Designing an antibody Fv against a lactococcin 972 family bacteriocin

The target is a lactococcin 972 family bacteriocin from the Terrabacteria group: MGLSLVAVCIPTSANAEEVGGWSENEGNYLNPNVVLPRATVKHTGKRETKNISGTTNSRAHGWTTWQGVRHYTTAQMERYYTGKVVTTSGRKYGTSGTEAISPWFKPAYGEDTAAARTYYGR

The starting Fv, numbered sequentially along each chain, is our first reference: VH: QVQLQQSGTELKKPGASVKISCKATGYTDTDYNIEWIKQRPGHGLEWIGEIQPRSGITNYNENFKGKATFTANTSSNTVYMQLSSLTSEDSAVYYCARFDDDENGLYWGQGTLVTVSA VL: DIVMTQSQKFMSTSVGDRVSVTCKASQNVFDSLAWYQEKPGQSPKTLIYSAKKRFSGVPDRFTGSASGTDFTLTITNVQSEDLAEYFCQQALIAPLTFGGGTKLEIK

In silico complex, binder last:
Amino acid sequence: MGLSLVAVCIPTSANAEEVGGWSENEGNYLNPNVVLPRATVKHTGKRETKNISGTTNSRAHGWTTWQGVRHYTTAQMERYYTGKVVTTSGRKYGTSGTEAISPWFKPAYGEDTAAARTYYGR
Amino acid sequence: QVQLQQSGTELKKPGASVKISCKATGYTDTDYNIEWIKQRPGHGLEWIGEIQPRSGITNYNENFKGKATFTANTSSNTVYMQLSSLTSEDSAVYYCARFDDDENGLYWGQGTLVTVSA
Amino acid sequence: DIVMTQSQKFMSTSVGDRVSVTCKASQNVFDSLAWYQEKPGQSPKTLIYSAKKRFSGVPDRFTGSASGTDFTLTITNVQSEDLAEYFCQQALIAPLTFGGGTKLEIK
Repeated sequence: MGLSLVAVCIPTSANAEEVGGWSENEGNYLNPNVVLPRATVKHTGKRETKNISGTTNSRAHGWTTWQGVRHYTTAQMERYYTGKVVTTSGRKYGTSGTEAISPWFKPAYGEDTAAARTYYGR
Repeated sequence: QVQLQQSGTELKKPGASVKISCKATGYTDTDYNIEWIKQRPGHGLEWIGEIQPRSGITNYNENFKGKATFTANTSSNTVYMQLSSLTSEDSAVYYCARFDDDENGLYWGQGTLVTVSA
Repeated sequence: DIVMTQSQKFMSTSVGDRVSVTCKASQNVFDSLAWYQEKPGQSPKTLIYSAKKRFSGVPDRFTGSASGTDFTLTITNVQSEDLAEYFCQQALIAPLTFGGGTKLEIK
């Protein structure tokens, strides 16, 4: 019945919020212990680059379609080794389609870039 | 702080249409969704639907399909709702609203009164 | 559709009192519930989101609580400026739906 389905319907508290995400290394993923039919939600994440004033700037861009379910998409740039957020879209909410675009991250002279990541949840 | 500025009061005859604008100020991005809500005295609040301005993705309450149509002009940070084939049942205050990114609560526009009378 | 029911259409109270506005969802909405305040002549403003979390700038005399599908907005130390209509709203599944409202009068 709900045996292999540990699909915890959203409890009244926090860990039911984020469902999954995208990263360059993993592609799309579901968070541990989240069980959803893949066909009920579609998520796409992407790194975008642009030369601004002679410097390569990067941002994260995400899209989620989850028909009739109120959800969010978040797009952000994070430090590779610490995961510290350097730019974020915040949570962009909707009931069918959502899109999130982080601010451009401009590395300082000699600074390494950051990872593009996207997240979605309820 | 985000502000949503709506177009002004509309007086219309039955059978006409009306187009209400909702312009976001304080932000220039268009990756948020705009909700539309109808308020009639004695009938409470009804969610009409939402639009994602950048993608054009919409979600309409079934009760408003064929009545309401959402469009967007992202270069002006403005969304629109058109109401067609107006009847007296369409007389109401119409709000646009958006969710806050951090606190998941709505910021509401000031409302647009539409009056439909012969 | 999820029906949100506010059974108390009108309530009357006095400055300094404690009052509770109730709202019941027709099915589980978890914590996806908001409370709005609409003062005369003004558009609605968010008081509570996620059932219990106070929106920025809202006084701490406003609190939200939940038990199953029953939700409560409690106002302590009621002030004259709390004269308003209060609405609940579920934000879990479209169509997003509102309670019928509770008008609070202050004596």

Every structure and binding outcome here is a model's prediction rather than a measurement.

Problem: What would you expect from mutating heavy-chain Phe99 to Leu and light-chain Leu92 to His?

Solution: Expect weaker binding, likely. The mutations lie in CDR-H3 and CDR-L3, but the model places neither this variant nor the starting Fv reliably on the target, so no contacts explain the difference.

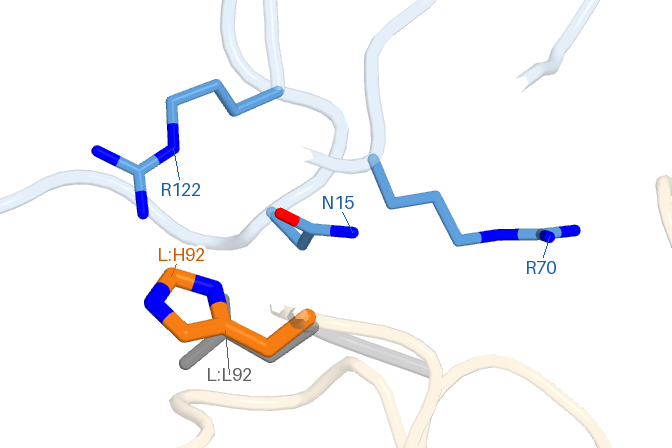
Light-chain Leu92 to His with target Asn15, Arg70 and Arg122; in close-ups the old side chain is gray, the new one orange and the target's residues blue. The close-ups each come from a single predicted structure, whose polar contacts are dashed; the description keeps to bonds found in a majority of the models.

Problem: Evaluate heavy-chain Asp31 to Ser with heavy-chain Phe99 to Tyr: better binder, worse binder, or equivalent?

Solution: A far better binder, by prediction, and our new reference. A well-defined complex now appears. Tyr99 lies against target Arg70 and Tyr93 and hydrogen-bonds to Arg70, which the Phe side chain, lacking a hydroxyl, cannot do. Ser31, in CDR-H1, just grazes target Lys92 and Glu99. The new bond may help, as may removing an acid near target Glu99, but we cannot divide the credit.

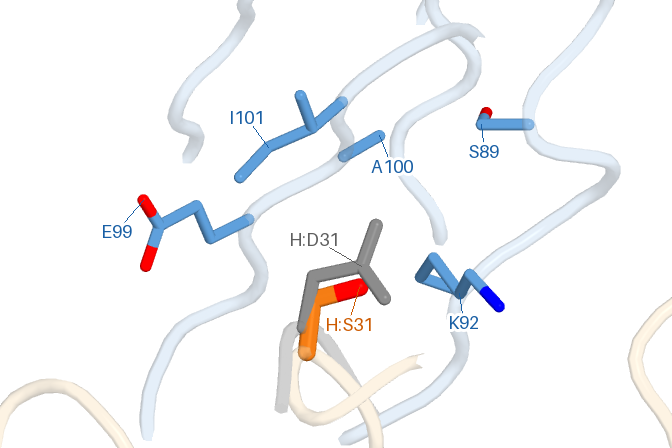
Heavy-chain Asp31 to Ser with target Lys92, Glu99 and Ile101.

Problem: Would a variant with heavy-chain Tyr99 to Glu, heavy-chain Asn104 to Leu and light-chain Ile93 to His bind weaker than the reference, or stronger?

Solution: Much weaker, the model predicts, with no reliable pose. In the reference, Tyr99 and Asn104 of CDR-H3 each hydrogen-bond to target Arg70 and rest on target Tyr93, while Ile93 of CDR-L3 touches target Val69. Glu might seem a natural partner for arginine, but this variant gives up an aromatic ring, an amide and an aliphatic contact together, and any could matter.

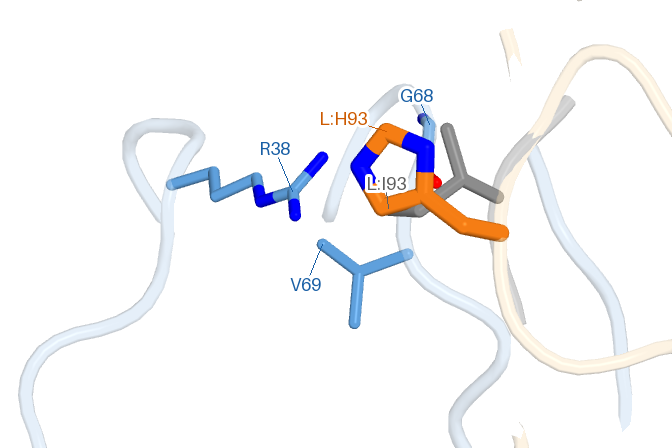
Light-chain Ile93 to His with target Arg38, Gly68 and Val69.

Problem: If we mutate heavy-chain Asn33 to Gln and light-chain Ala94 to Met, does the Fv lose grip on the target?

Solution: Yes, its predicted grip loosens greatly, and the placement becomes uncertain. Asn33, in CDR-H1, hydrogen-bonds to the backbone of target Gly97. Ala94, in CDR-L3, sits against target Gly68, with a hydrogen bond joining their backbones. Such close approaches probably leave little room, and both replacements are longer.

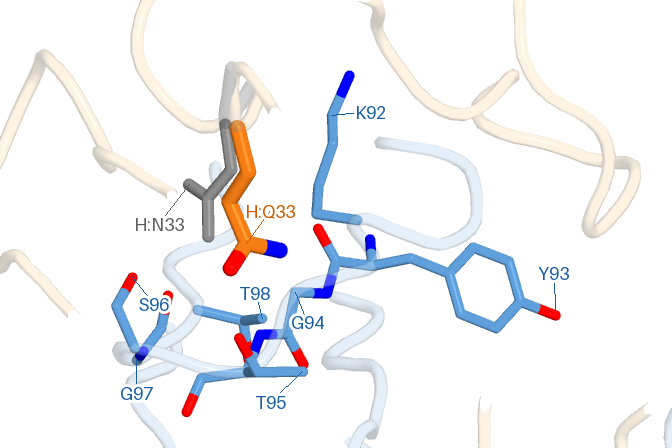
Heavy-chain Asn33 to Gln, laid onto the reference pose, with target Tyr93, Gly94 and Gly97.

Problem: In your opinion, does heavy-chain Gln52 to Thr push affinity up or down?

Solution: Down, and steeply, in the prediction. Gln52 of CDR-H2 leans on target Thr98, and this single mutation leaves no dependable pose. Thr is shorter and branches next to the backbone, so it may fail to reach the target strand.

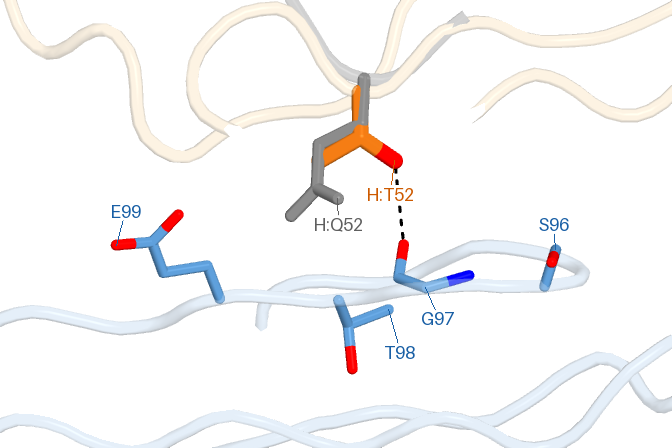
Heavy-chain Gln52 to Thr with target Gly97, Thr98 and Glu99.

Problem: What would you expect if heavy-chain Asn59 to His were tested against the target?

Solution: Expect weaker binding, probably. Asn59 of CDR-H2 hydrogen-bonds to target Thr95 and touches Ser96. His keeps the Ser96 contact but bonds to target Gln67 instead, and heavy-chain Arg54 now lies near the like-charged target Arg59. The compact amide seems to suit this polar loop better than a ring does.

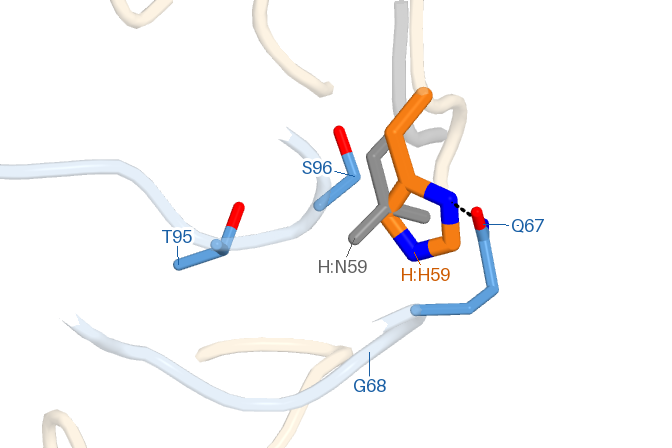
Heavy-chain Asn59 to His with target Gln67, Thr95 and Ser96.

Problem: How do you rate heavy-chain Ser31 to Leu with light-chain Ala94 to Leu: better, worse, or equivalent?

Solution: A far worse predicted binder, which the model cannot place with assurance. Ser31 only brushes target Lys92 and Glu99, whereas Ala94 is held against the backbone of target Gly68. Crowding at light-chain 94 is the likelier explanation, although the pair does not isolate it.

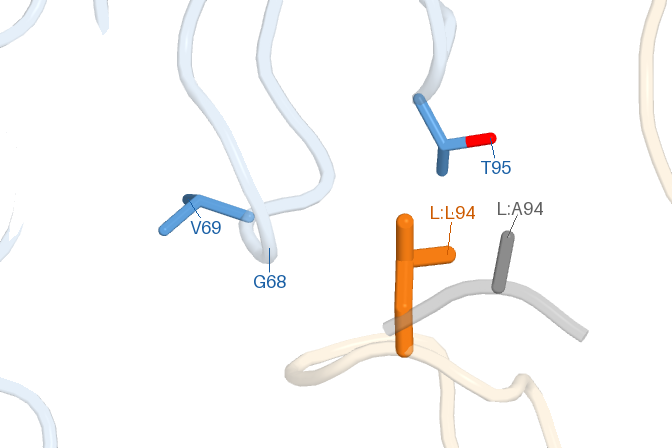
Light-chain Ala94 to Leu with target Gly68, Val69 and Thr95.

Problem: Would three heavy-chain mutations, Asn33 to Arg, Ile51 to Met and Ile57 to Val, make binding weaker or stronger?

Solution: Much weaker, according to the model, and the pose is no longer trustworthy. In CDR-H2, Ile51 has no lasting target contact and Ile57 scarcely meets target Ser96. Suspicion therefore falls on Asn33, whose short hydrogen bond to the target's Gly97 backbone would be hard for a long, charged Arg to reproduce.

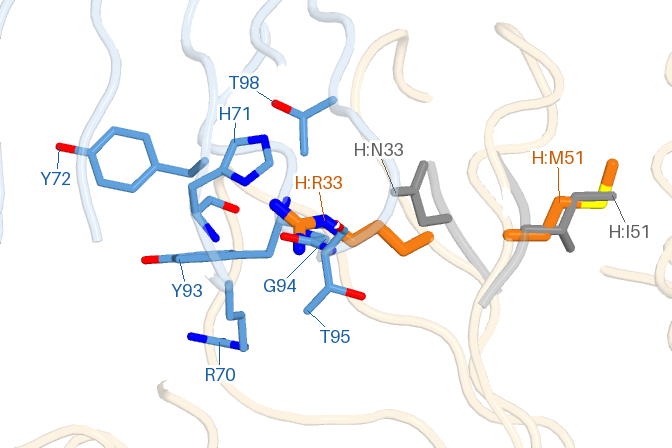
Heavy-chain Asn33 to Arg and Ile51 to Met, laid onto the reference pose, with target Arg70, Tyr93, Gly94 and Thr98.

Problem: Would the Fv lose its hold with heavy-chain Ser31 to Tyr and heavy-chain Ile51 to Leu?

Solution: No, its predicted hold stays about the same, and we keep the reference. Tyr31 trades Ser's glancing contacts with target Lys92 and Glu99 for packing on Ile101, while position 51 still has no steady partner. Heavy-chain Asn33 gains a hydrogen bond to the target's Tyr93 backbone. New contacts, then, need not bring improvement. Position 31 can also accept bulk, which adds to our suspicion of light-chain Leu94.

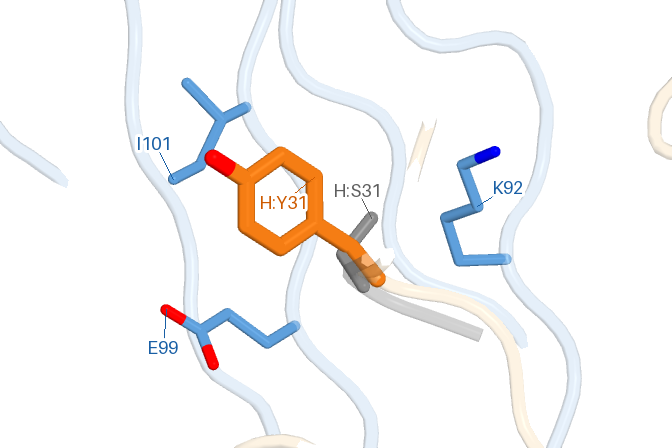
Heavy-chain Ser31 to Tyr with target Lys92, Glu99 and Ile101.

Problem: Which way do heavy-chain Tyr99 to Trp and light-chain Ala94 to Leu push affinity?

Solution: Sharply down, as modelled, with no settled pose. Trp stays aromatic but is larger and lacks the hydroxyl with which Tyr99 can bond to target Arg70. Leu again adds bulk beside target Gly68, so we cannot judge Trp separately.

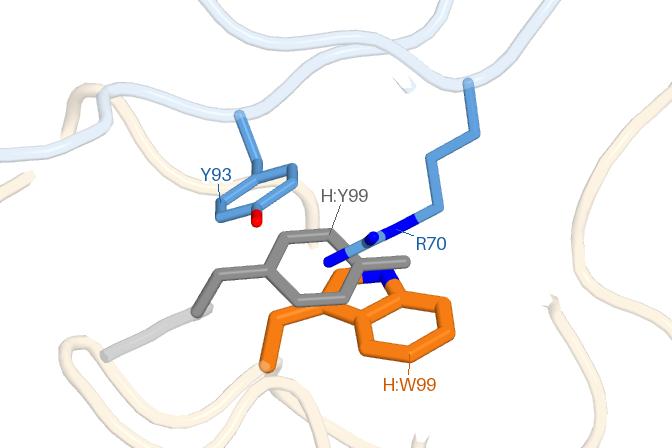
Heavy-chain Tyr99 to Trp with target Arg70 and Tyr93.

Problem: What would you expect from heavy-chain Glu50 to Gly, heavy-chain Arg54 to Trp and light-chain Ile93 to Glu?

Solution: Expect much weaker binding; the model finds no convincing arrangement. Glu50 of CDR-H2 nestles against target Gly94 and Thr95 and hydrogen-bonds to the backbone and side chains of Thr95 and Ser96. Gly has no side chain to do this. Trp cannot keep Arg54's salt bridge with target Glu99, and Glu93 puts a charge where Ile meets target Val69. Each is a plausible cost.

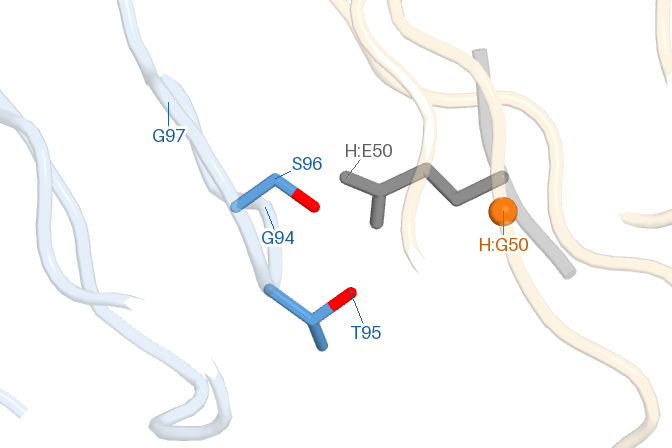
Heavy-chain Glu50 to Gly with target Gly94, Thr95, Ser96 and Gly97.

Problem: Evaluate heavy-chain Gln52 to Leu: better binder, worse binder, or equivalent?

Solution: A better binder in the model, and it becomes the reference. Where Gln touches only target Thr98, Leu covers Gly97, Thr98 and Glu99, and heavy-chain Asn33 adds a hydrogen bond to the target's Tyr93 backbone. Taken with the Thr result, this suggests that the site rewards nonpolar surface with enough reach to lie along the strand.

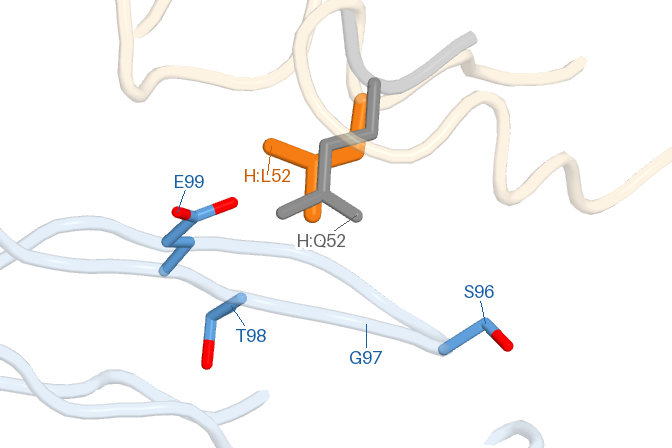
Heavy-chain Gln52 to Leu with target Gly97, Thr98 and Glu99.

Problem: Would heavy-chain Asn33 to Leu with heavy-chain Asn59 to Phe bind weaker than this reference, or stronger?

Solution: Far weaker, by prediction, and without a credible pose. Asn33 now hydrogen-bonds to the target backbone at Tyr93 and Gly97 and touches Gly94. Asn59 bonds to target Gln67 and Thr95 and rests on Ser96. Neither replacement can make side-chain hydrogen bonds, so the target's polar groups would probably be left without partners.

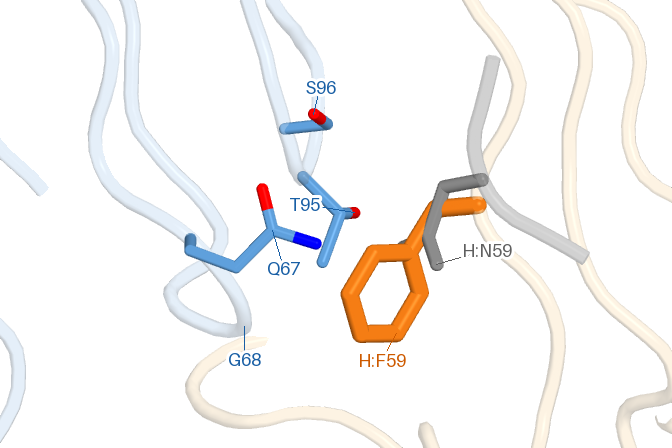
Heavy-chain Asn59 to Phe with target Gln67, Thr95 and Ser96.

Problem: If we make light-chain Phe30 to Glu and light-chain Ala91 to Glu, does the grip loosen?

Solution: No, the computed grip tightens, and both mutations enter the reference. In CDR-L1, Phe30's packing on target Thr12 gives way to a salt bridge between Glu30 and target Arg122. In CDR-L3, Glu91 lies against target Arg70, as Ala did. Acids plausibly complement these arginines, though the share of each mutation is unknown.

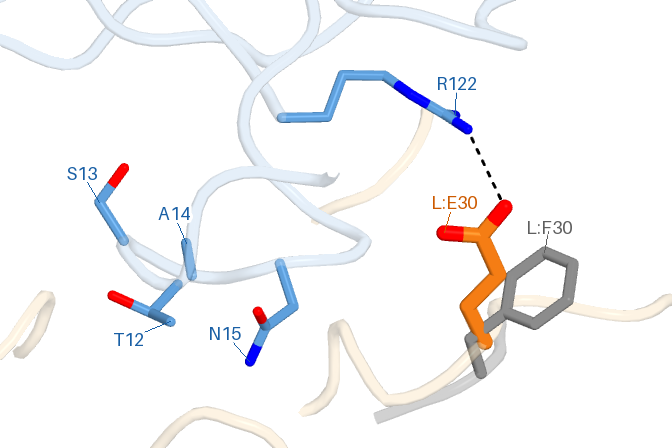
Light-chain Phe30 to Glu with target Thr12, Asn15 and Arg122.

Problem: Do you think heavy-chain Tyr99 to Trp with light-chain Ala94 to Arg moves affinity up or down?

Solution: Far down, the model says, and the pose becomes doubtful. Tyr99 still engages target Arg70 and Tyr93 in the reference, and Ala94 now fits against target Thr95 as well as Gly68. Met, Leu and Arg at light-chain 94 have all accompanied large predicted losses. That points to a size limit, although each came with another mutation.

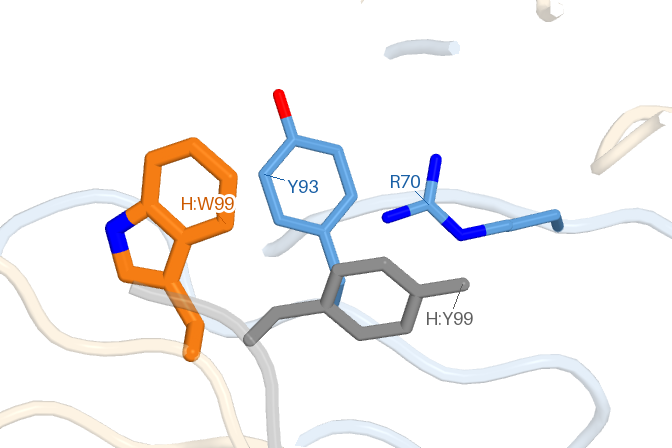
Heavy-chain Tyr99 to Trp, laid onto the reference pose, with target Arg70 and Tyr93.

Problem: What would you expect from heavy-chain Ile57 to Asn, heavy-chain Gly105 to Val and light-chain Ile93 to Leu?

Solution: Expect stronger binding, probably; we carry all three forward. Ile57 simply rests on target Gly97, whereas Asn hydrogen-bonds to its backbone and to target Ser96. Leu93 preserves the contact with target Val69, and position 105 in CDR-H3 has no steady partner before or after. Elsewhere in the heavy chain, Tyr32 settles against target Lys92, the like-charged Arg98 is no longer near that lysine, and Ser31 loses a contact with target Ile101. The new hydrogen bonds are an appealing explanation, but Asn57 is not tested alone.

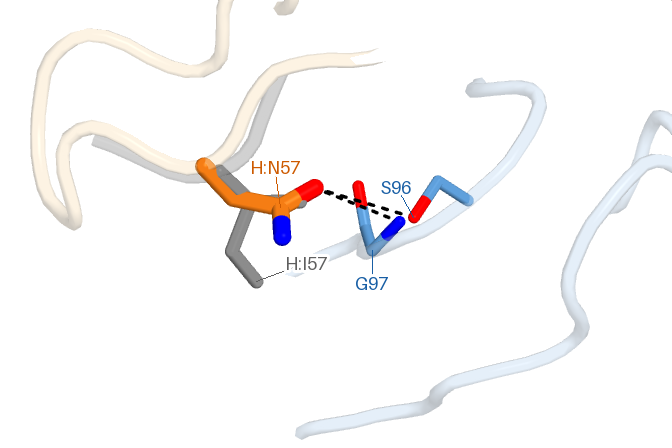
Heavy-chain Ile57 to Asn, the old binder laid onto the new pose, with target Ser96 and Gly97.

Problem: Is heavy-chain Leu52 to Asp better, worse, or equivalent?

Solution: Far worse in predicted binding, with no secure placement. Leu52 lies on target Thr98. Asp has a similar shape but brings a negative charge that is costly to bury and may be repelled by target Glu99. With Leu ahead of Gln, and both Thr and Asp faring badly, the site appears to need reach without negative charge.

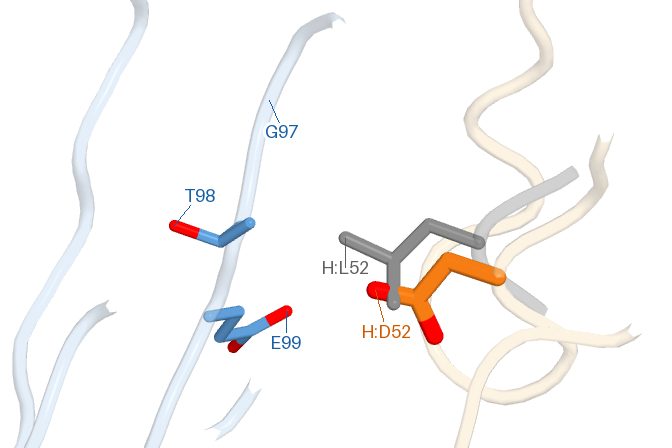
Heavy-chain Leu52 to Asp with target Gly97, Thr98 and Glu99.

The best design overall carries heavy-chain Ser31, Leu52, Asn57, Tyr99 and Val105 with light-chain Glu30, Glu91 and Leu93. It has a confidently modelled interface and is predicted to bind far better than the start: VH: QVQLQQSGTELKKPGASVKISCKATGYTDTSYNIEWIKQRPGHGLEWIGEILPRSGNTNYNENFKGKATFTANTSSNTVYMQLSSLTSEDSAVYYCARYDDDENVLYWGQGTLVTVSA VL: DIVMTQSQKFMSTSVGDRVSVTCKASQNVEDSLAWYQEKPGQSPKTLIYSAKKRFSGVPDRFTGSASGTDFTLTITNVQSEDLAEYFCQQELLAPLTFGGGTKLEIK

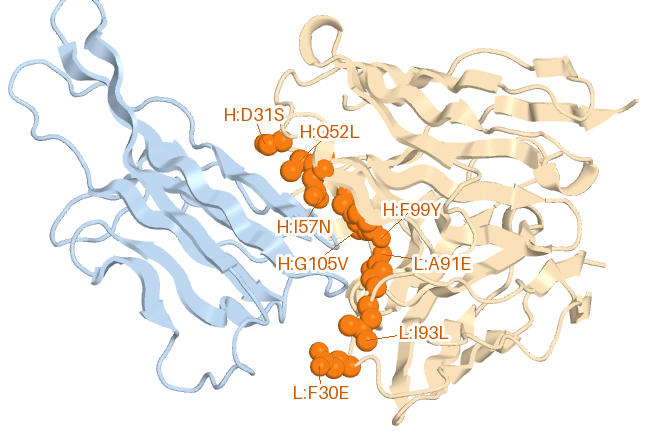
The final complex, with the target pale blue, the binder pale orange and side chains that differ from the start as orange spheres.

What, then, does this target want? Along its stretch from Tyr93 to Gly97, the predictions favor hydrogen-bonding side chains: Asn at heavy-chain 33, 57 and 59, and Glu at heavy-chain 50. Beside these, target Thr98 suits a nonpolar Leu at heavy-chain 52.

Around target Arg70, they favor Tyr at heavy-chain 99 for packing and Asn at heavy-chain 104 for hydrogen bonding. Light-chain Leu92 and Ala94 bond through their backbones to target Arg70 and Gly68, with an aliphatic residue at light-chain 93 against target Val69 and a small one preferred at 94. Opposite charges complete the modelled interface: light-chain Glu30 with target Arg122, heavy-chain Asp29 with target Lys92, and heavy-chain Arg54 with target Glu99.

The predictions most directly disfavor Thr or Asp at heavy-chain 52 and His at heavy-chain 59. Less certainly, because those mutations come in combination, they argue against enlarging light-chain Ala94, replacing heavy-chain Asn33 or Tyr99, and stripping away the polar side chains that hold the target's loops.